Engineer: The target is an NYN domain-containing protein from a candidate division WOR-3 bacterium: MYLIDGYNLLYQFEKDLKKEEINEKRERLISLLKDYCEKRKKKGWIFFDVKSIPLALLPQKIQKSEYLKISYTKDADLAIINLLENTKDITKYTVISSDRKICDYAQRRGFKVLNSQKFKNLLIDFLKGISKIE

The starting design is a 73-residue minibinder: NNYSFAERMALARVILRSYTQEKAKALREGDKDEASVLYTIMRDITEYILDDNPEATEAVIKEAEAEVARLLQ

How does it sit?

Analyst: All structures and binding effects here are computed, not measured in a laboratory. The binder's first helix lies along the target loop from Leu58 to Lys64. Its second runs from target Trp45 and Leu83 past Ser71 to Leu55. Acidic binder side chains form salt bridges with target Lys64, Lys69, Lys74 and Lys92. This design is the template, the basis for each round until a variant beats it.

Engineer: The first round mutates binder isoleucine 15 to valine, serine 18 to tyrosine and aspartate 44 to threonine. Ile15 touches target Leu58 and Gln60, while Ser18 and Asp44 hydrogen-bond to the target backbone at Ile62 and Lys74. A help, a hindrance or neither?

Analyst: A large predicted hindrance. No reliable binding pose emerges, so contacts cannot say which mutation is responsible.

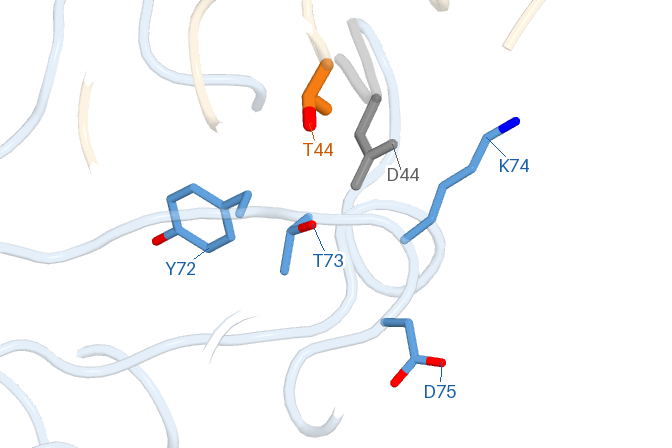
Aspartate 44 to threonine, overlaid on the template's pose, with the old side chain gray, the new one orange and target Thr73 and Lys74 blue. In every panel, a dashed line is a polar contact in that particular model; a bond that most other predictions lack is treated as absent in the text.

Engineer: Binder Glu47 forms a salt bridge with target Lys74. Would glutamate 47 to tyrosine improve on the template?

Analyst: No, a setback is predicted. The tyrosine finds no stable contact, and binder Asp52 also loses its bridge to Lys74. The likely cost is charge pairing lost with nothing in return.

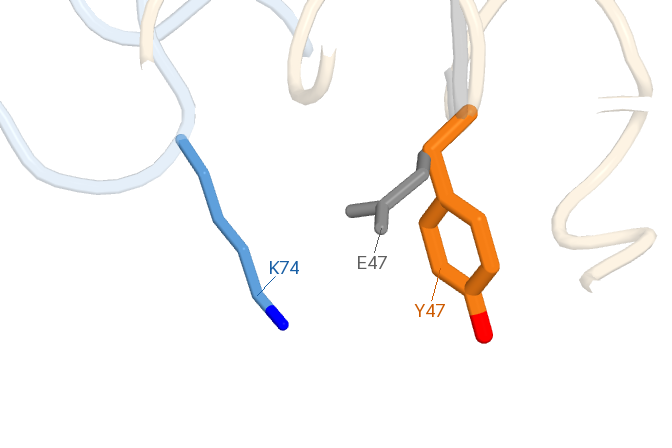
Glutamate 47 to tyrosine, beside target Lys74.

Engineer: Next come tyrosine 3 to tryptophan, aspartate 33 to lysine and tyrosine 48 to phenylalanine. Both tyrosines touch target Leu55, Tyr48 hydrogen-bonds to target Ile53's backbone, and Asp33 pairs with target Lys92. Should I worry?

Analyst: Yes, binding is predicted to worsen greatly. Trp3 still touches Leu55, but Lys33 puts positive charge near Lys92, and Phe48 lacks the hydroxyl for the backbone bond. Either change could contribute.

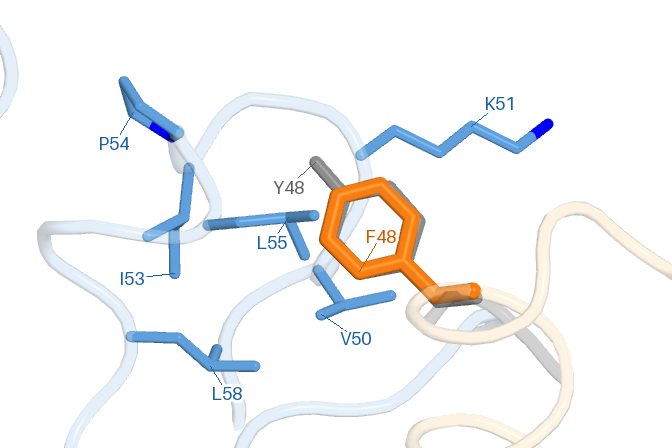
Tyrosine 48 to phenylalanine, near target Val50, Lys51, Ile53 and Leu55.

Engineer: Should I expect a boost from arginine 8 to glycine with isoleucine 45 to alanine? Arg8 only grazes target Leu55, and Ile45 grazes target Val50 and Tyr72.

Analyst: No, expect a decline. Gly8 has no stable contact, Ala45 meets target Ile53, and the binder shifts, losing packing at target Gln60 and Lys61. The larger side chains may have helped position the helices.

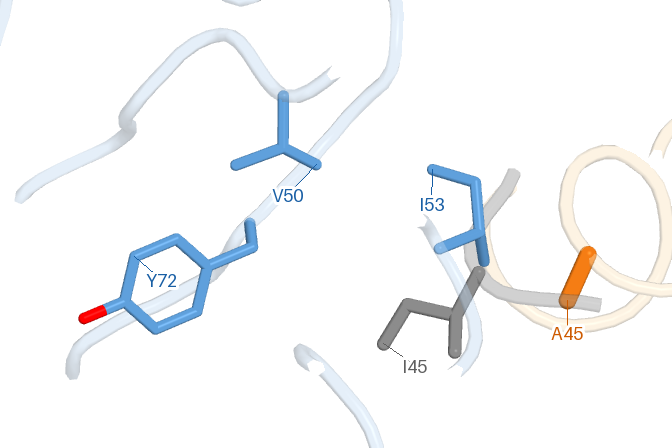
Isoleucine 45 to alanine, with target Val50, Ile53 and Tyr72.

Engineer: What is your verdict on serine 18 to lysine with glutamate 34 to methionine? Ser18 bonds to target Ile62's backbone, and Glu34 touches target Trp45 and pairs with target Lys69.

Analyst: A major hindrance in the prediction, with no dependable pose. Removing those polar contacts is a plausible cause, but the effects cannot be separated.

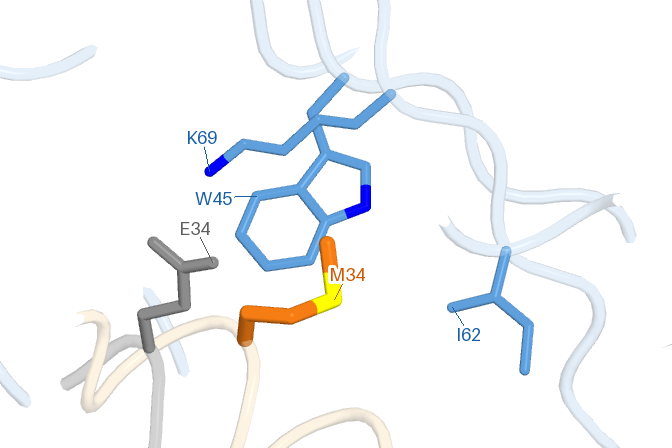
Glutamate 34 to methionine, near target Trp45, Ile62 and Lys69.

Engineer: Would aspartate 33 to glutamate, glutamate 34 to serine and isoleucine 41 to arginine make a better template? The original acids pair with target Lys92 and Lys69, and Ile41 rests against target Ser71.

Analyst: No, a severe setback is predicted, and the binder's placement becomes uncertain. Arginine may fit poorly beside the target's aromatic rings, though the other mutations could matter as much.

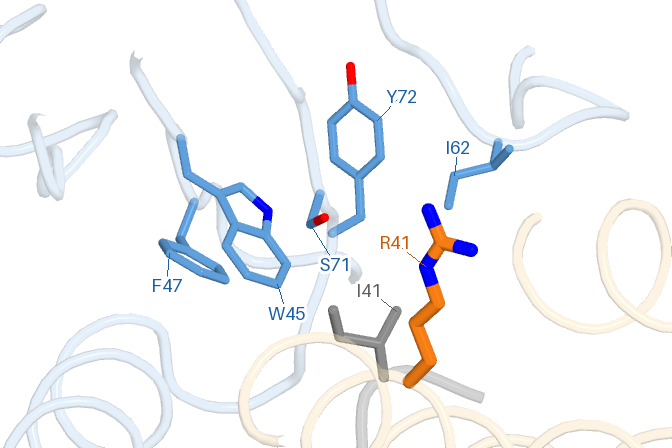
Isoleucine 41 to arginine, overlaid on the template's pose near target Trp45, Phe47 and Ser71.

Engineer: Binder Leu11 lightly brushes target Leu55 and Gln60. Should I fear that leucine 11 to phenylalanine wrecks binding?

Analyst: No, predicted binding is about the same, so the template stays. Phe11 reaches target Leu58 while binder Tyr48 loses it, which suggests packing is merely redistributed.

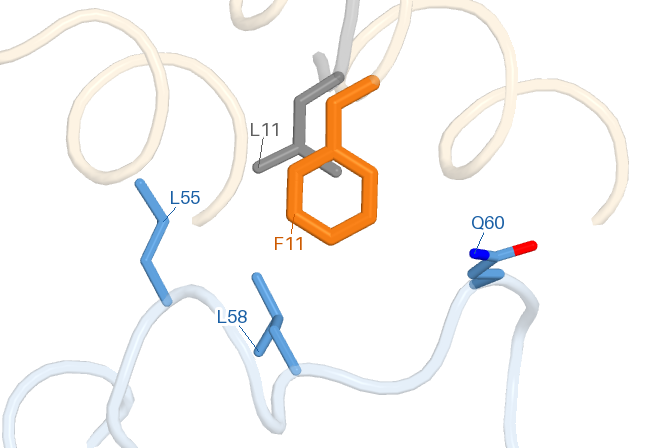
Leucine 11 to phenylalanine, with target Leu55, Leu58 and Gln60.

Engineer: Should tyrosine 19 to aspartate, aspartate 31 to asparagine and aspartate 52 to lysine boost binding? Tyr19 lies against target Ile62, Asp31 grazes target Lys92, and Asp52 pairs with target Lys74.

Analyst: No, expect a steep decline, with no trustworthy pose. Placing an acid beside hydrophobic Ile62 and a positive charge beside Lys74 could both hurt.

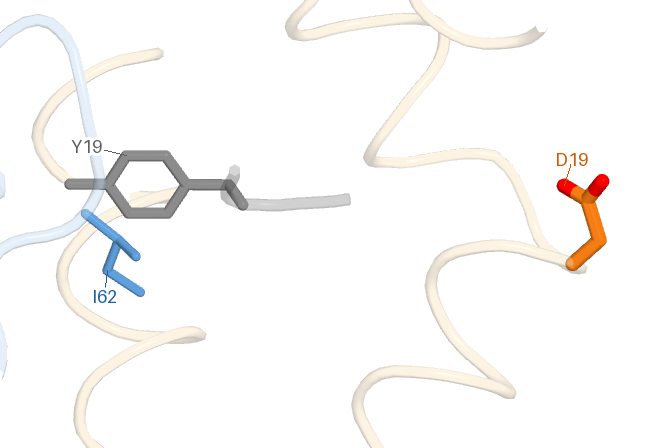
Tyrosine 19 to aspartate, overlaid on the template's pose beside target Ile62.

Engineer: Does aspartate 52 to serine alone help or hinder, given that salt bridge to target Lys74?

Analyst: It is predicted to hinder greatly. Serine makes no lasting contact, and other binder residues lose packing at target Ile62, Lys64 and Lys74. The charge pair probably anchors this end of the binder.

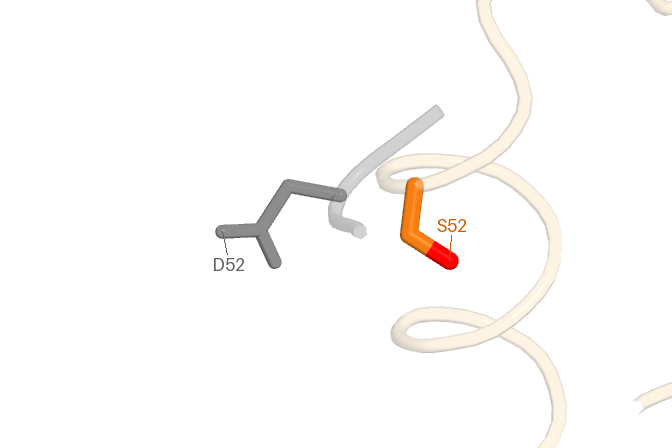
Aspartate 52 to serine, with the old binder overlaid on the new pose and no target residue close enough to draw.

Engineer: Would tyrosine 3 to arginine, aspartate 44 to valine and aspartate 52 to glutamate be an improvement? Tyr3 touches target Leu55, and both aspartates engage target Lys74.

Analyst: No, a large computed setback, without a settled pose. Valine's side chain cannot make Asp44's hydrogen bond, which is one possible cause among several.

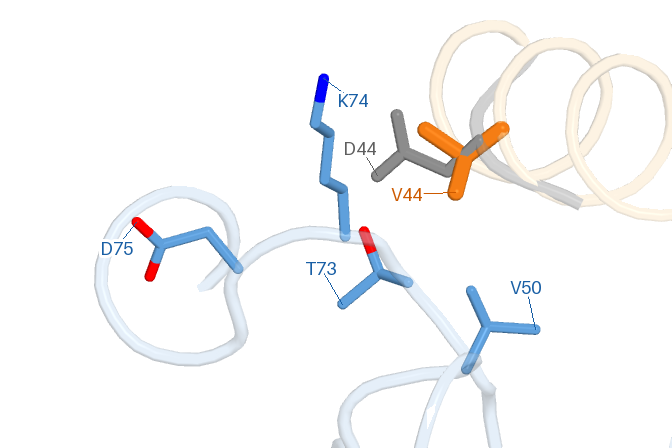
Aspartate 44 to valine, near target Thr73, Lys74 and Asp75.

Engineer: Binder Tyr19 leans on target Ile62. Should tyrosine 19 to phenylalanine worry me?

Analyst: Yes, predicted binding is far worse. The ring still meets Ile62, although binder Glu22 loses its packing against target Lys64. The hydroxyl seems to matter, but the contacts do not explain so large a drop.

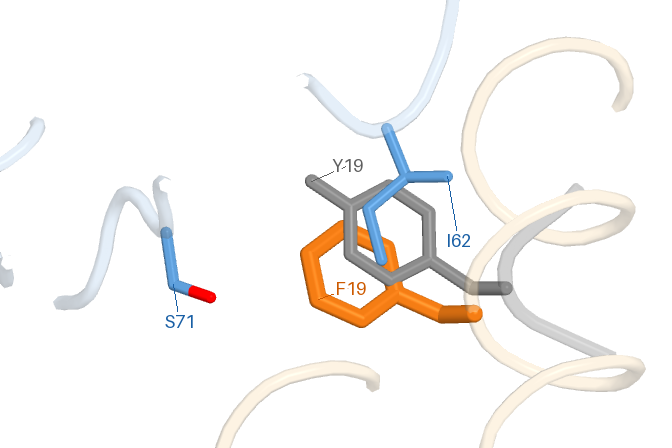
Tyrosine 19 to phenylalanine, with target Ile62 and Ser71.

Engineer: Should I expect glutamate 47 to tryptophan to boost binding? Glu47 is paired with target Lys74.

Analyst: No, expect little change, and the template stays. The bridges from binder Glu47 and Asp52 disappear, as with tyrosine, but tryptophan lies against target Lys51 and Lys74. That packing may offset the loss.

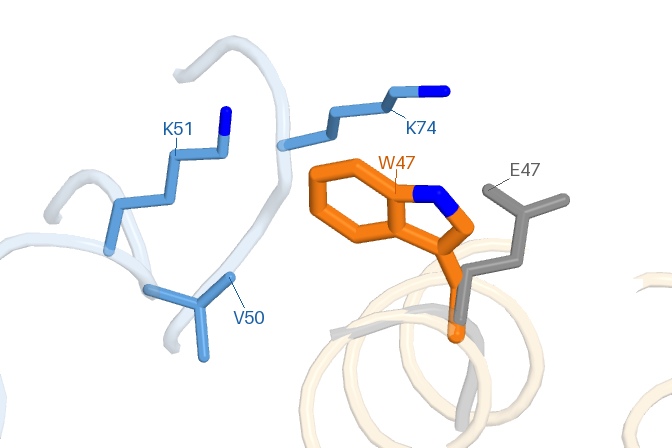
Glutamate 47 to tryptophan, near target Val50, Lys51 and Lys74.

Engineer: Binder Ile41 touches target Ser71. What is your verdict on isoleucine 41 to leucine?

Analyst: A predicted help, and this becomes the template. Leucine keeps Ser71 and reaches target Thr73, although binder Glu34 and Glu47 lose some packing. Branching farther from the backbone may fit this target strand better.

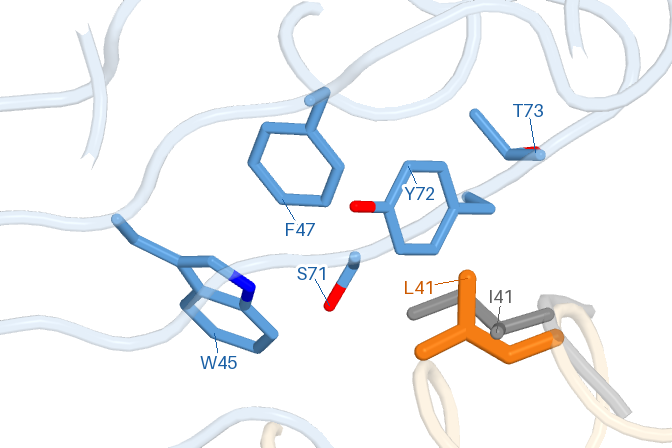
Isoleucine 41 to leucine, beside target Ser71, Tyr72 and Thr73.

Engineer: Would glutamate 34 to tyrosine improve the new template? Glu34 still pairs with target Lys69.

Analyst: No, a large setback is predicted. Tyrosine contacts target Trp45, Lys64 and Lys69, but the bridge goes and the binder shifts, losing contacts at target Leu55 and Gln60. Local packing apparently comes at the expense of the overall fit.

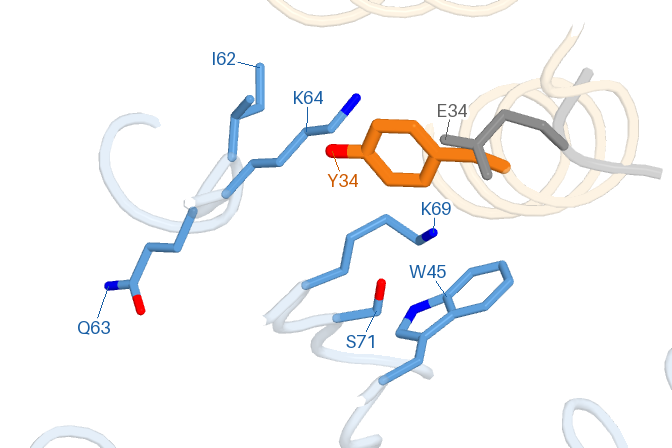
Glutamate 34 to tyrosine, among target Trp45, Lys64 and Lys69.

Engineer: Should I worry about valine 37 to alanine, leucine 38 to glutamate and glutamate 47 to isoleucine? Val37 sits on target Trp45 and Leu83, Leu38 grazes target Ile62, and Glu47 pairs with target Lys74.

Analyst: Yes, modelled binding worsens sharply. Ala37 keeps its partners, and Glu38 touches Trp45 and bridges to target Lys69, but binder Glu34 loses that bridge. Ile47 hardly reaches Lys74, and binder Asp52 lets go of it too. The losses around Lys74 may outweigh the new pairings.

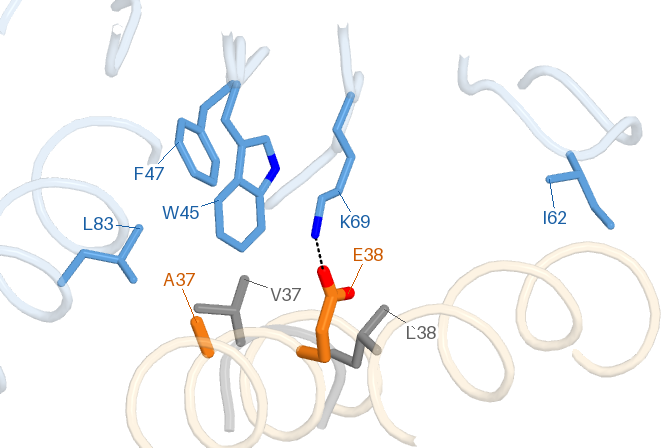
Valine 37 to alanine and leucine 38 to glutamate, near target Trp45, Lys69 and Leu83.

Engineer: Binder Ser18 touches target Lys61 and bonds to target Ile62's backbone. Is serine 18 to glutamate likely to boost binding?

Analyst: No, expect a decline. Glutamate gains a salt bridge to Lys61 but gives up the backbone bond, which seems the more valuable contact.

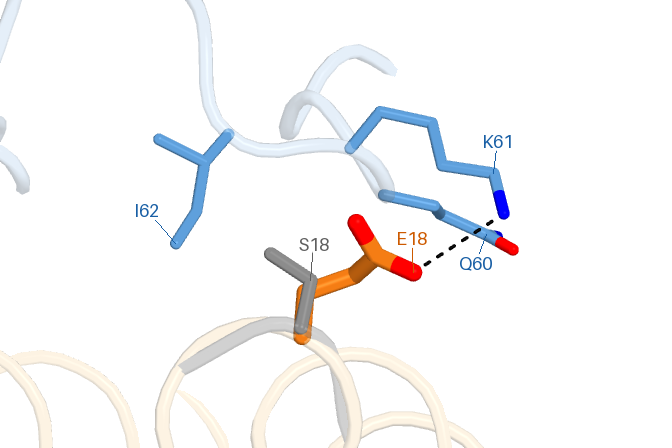
Serine 18 to glutamate, beside target Gln60, Lys61 and Ile62.

Engineer: Consider valine 14 to serine, tyrosine 48 to isoleucine and isoleucine 49 to tryptophan. Val14 touches target Gln60. Tyr48 and Ile49 cover target Leu55 and Leu58, with Tyr48 also bonding to target Ile53. Help, hindrance or neither?

Analyst: A help, by the prediction, and all three enter the template. Ser14 only skims Gln60, Ile48 meets target Val50, Leu58 and Lys74, and Trp49 spans Leu55, Leu58 and Gln60. The rearranged hydrophobic packing may repay the lost hydrogen bond, but no single mutation can be credited.

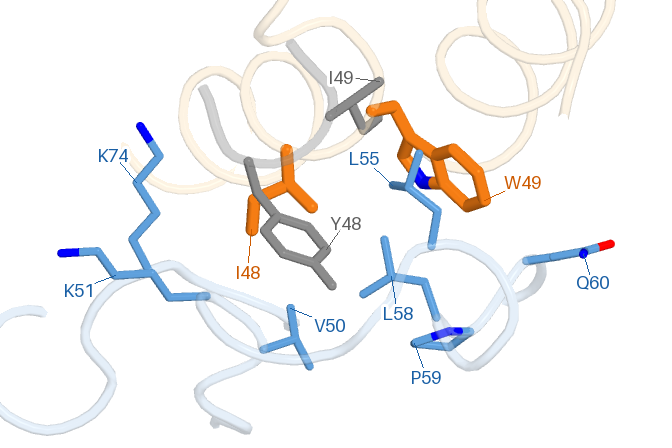
Tyrosine 48 to isoleucine and isoleucine 49 to tryptophan, with target Val50, Leu55, Leu58, Gln60 and Lys74.

Engineer: Would glutamate 22 to aspartate, aspartate 44 to alanine and glutamate 47 to leucine improve on that? Glu22 now touches target Lys69, Asp44 hydrogen-bonds to target Thr73 and Lys74, and Glu47 pairs with Lys74.

Analyst: No, a major predicted setback, with no clear pose. Stripping acids from around Lys74 is a plausible cause, though shortening Glu22 may contribute.

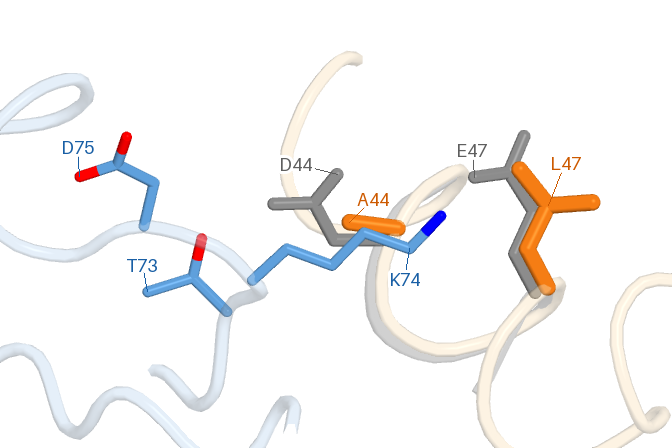
Aspartate 44 to alanine and glutamate 47 to leucine, overlaid on the template's pose near target Thr73, Lys74 and Asp75.

Engineer: Might leucine 41 to serine with tryptophan 49 to isoleucine wreck binding? Leu41 now contacts target Trp45, Phe47 and Thr73, and Trp49 covers target Leu55, Leu58 and Gln60.

Analyst: No, they are predicted to enhance it, and both are kept. Ser41 hydrogen-bonds to target Tyr72's backbone, and Ile49 holds Leu55 and Leu58. The pose shifts, returning binder Ile15 to target Leu58 and Gln60. The new bond and the reseating may both help, but neither mutation is tested alone.

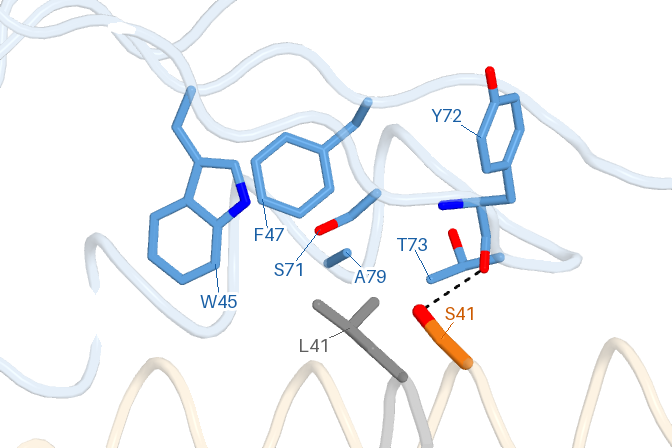
Leucine 41 to serine, near target Trp45, Phe47, Tyr72 and Thr73.

Engineer: Which design is best overall?

Analyst: That last variant, whose interface is confidently modelled and whose predicted binding is far better than the start's: NNYSFAERMALARSILRSYTQEKAKALREGDKDEASVLYTSMRDITEIILDDNPEATEAVIKEAEAEVARLLQ

Its net mutations are valine 14 to serine, isoleucine 41 to serine and tyrosine 48 to isoleucine.

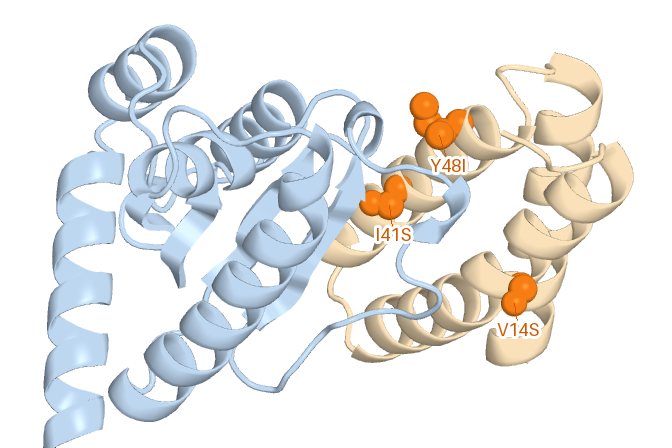
The final complex, with the target pale blue, the binder pale orange and side chains that differ from the start as orange spheres.

Engineer: So what does this target want from a binder?

Analyst: The predictions favor acids facing its lysines: binder Asp52 and Glu47 at target Lys74, binder Glu22, Asp31 and Glu34 around target Lys64 and Lys69, and binder Asp33 at target Lys92. They also favor short polar side chains that bond to its backbone, with binder Ser18, Ser41 and Asp44 reaching target Ile62, Tyr72 and Lys74, though only Ser18's role is tested alone.

Hydrophobic packing completes the interface. Binder Tyr3, Ile15 and Ile49 cover the target's Leu55 and Leu58 patch, binder Val37 sits on target Trp45, Phe47 and Leu83, and binder Ile48 lies along target Lys51 and Lys74.

On the binder, the predictions argue against removing the charge from Asp52 or Glu34, taking the hydroxyl from Tyr19, or lengthening Ser18. Lysines facing the target's own also look unfavorable, though they appear only in combinations. Added aromatic bulk brings no predicted gain on its own at positions 11, 34 or 47.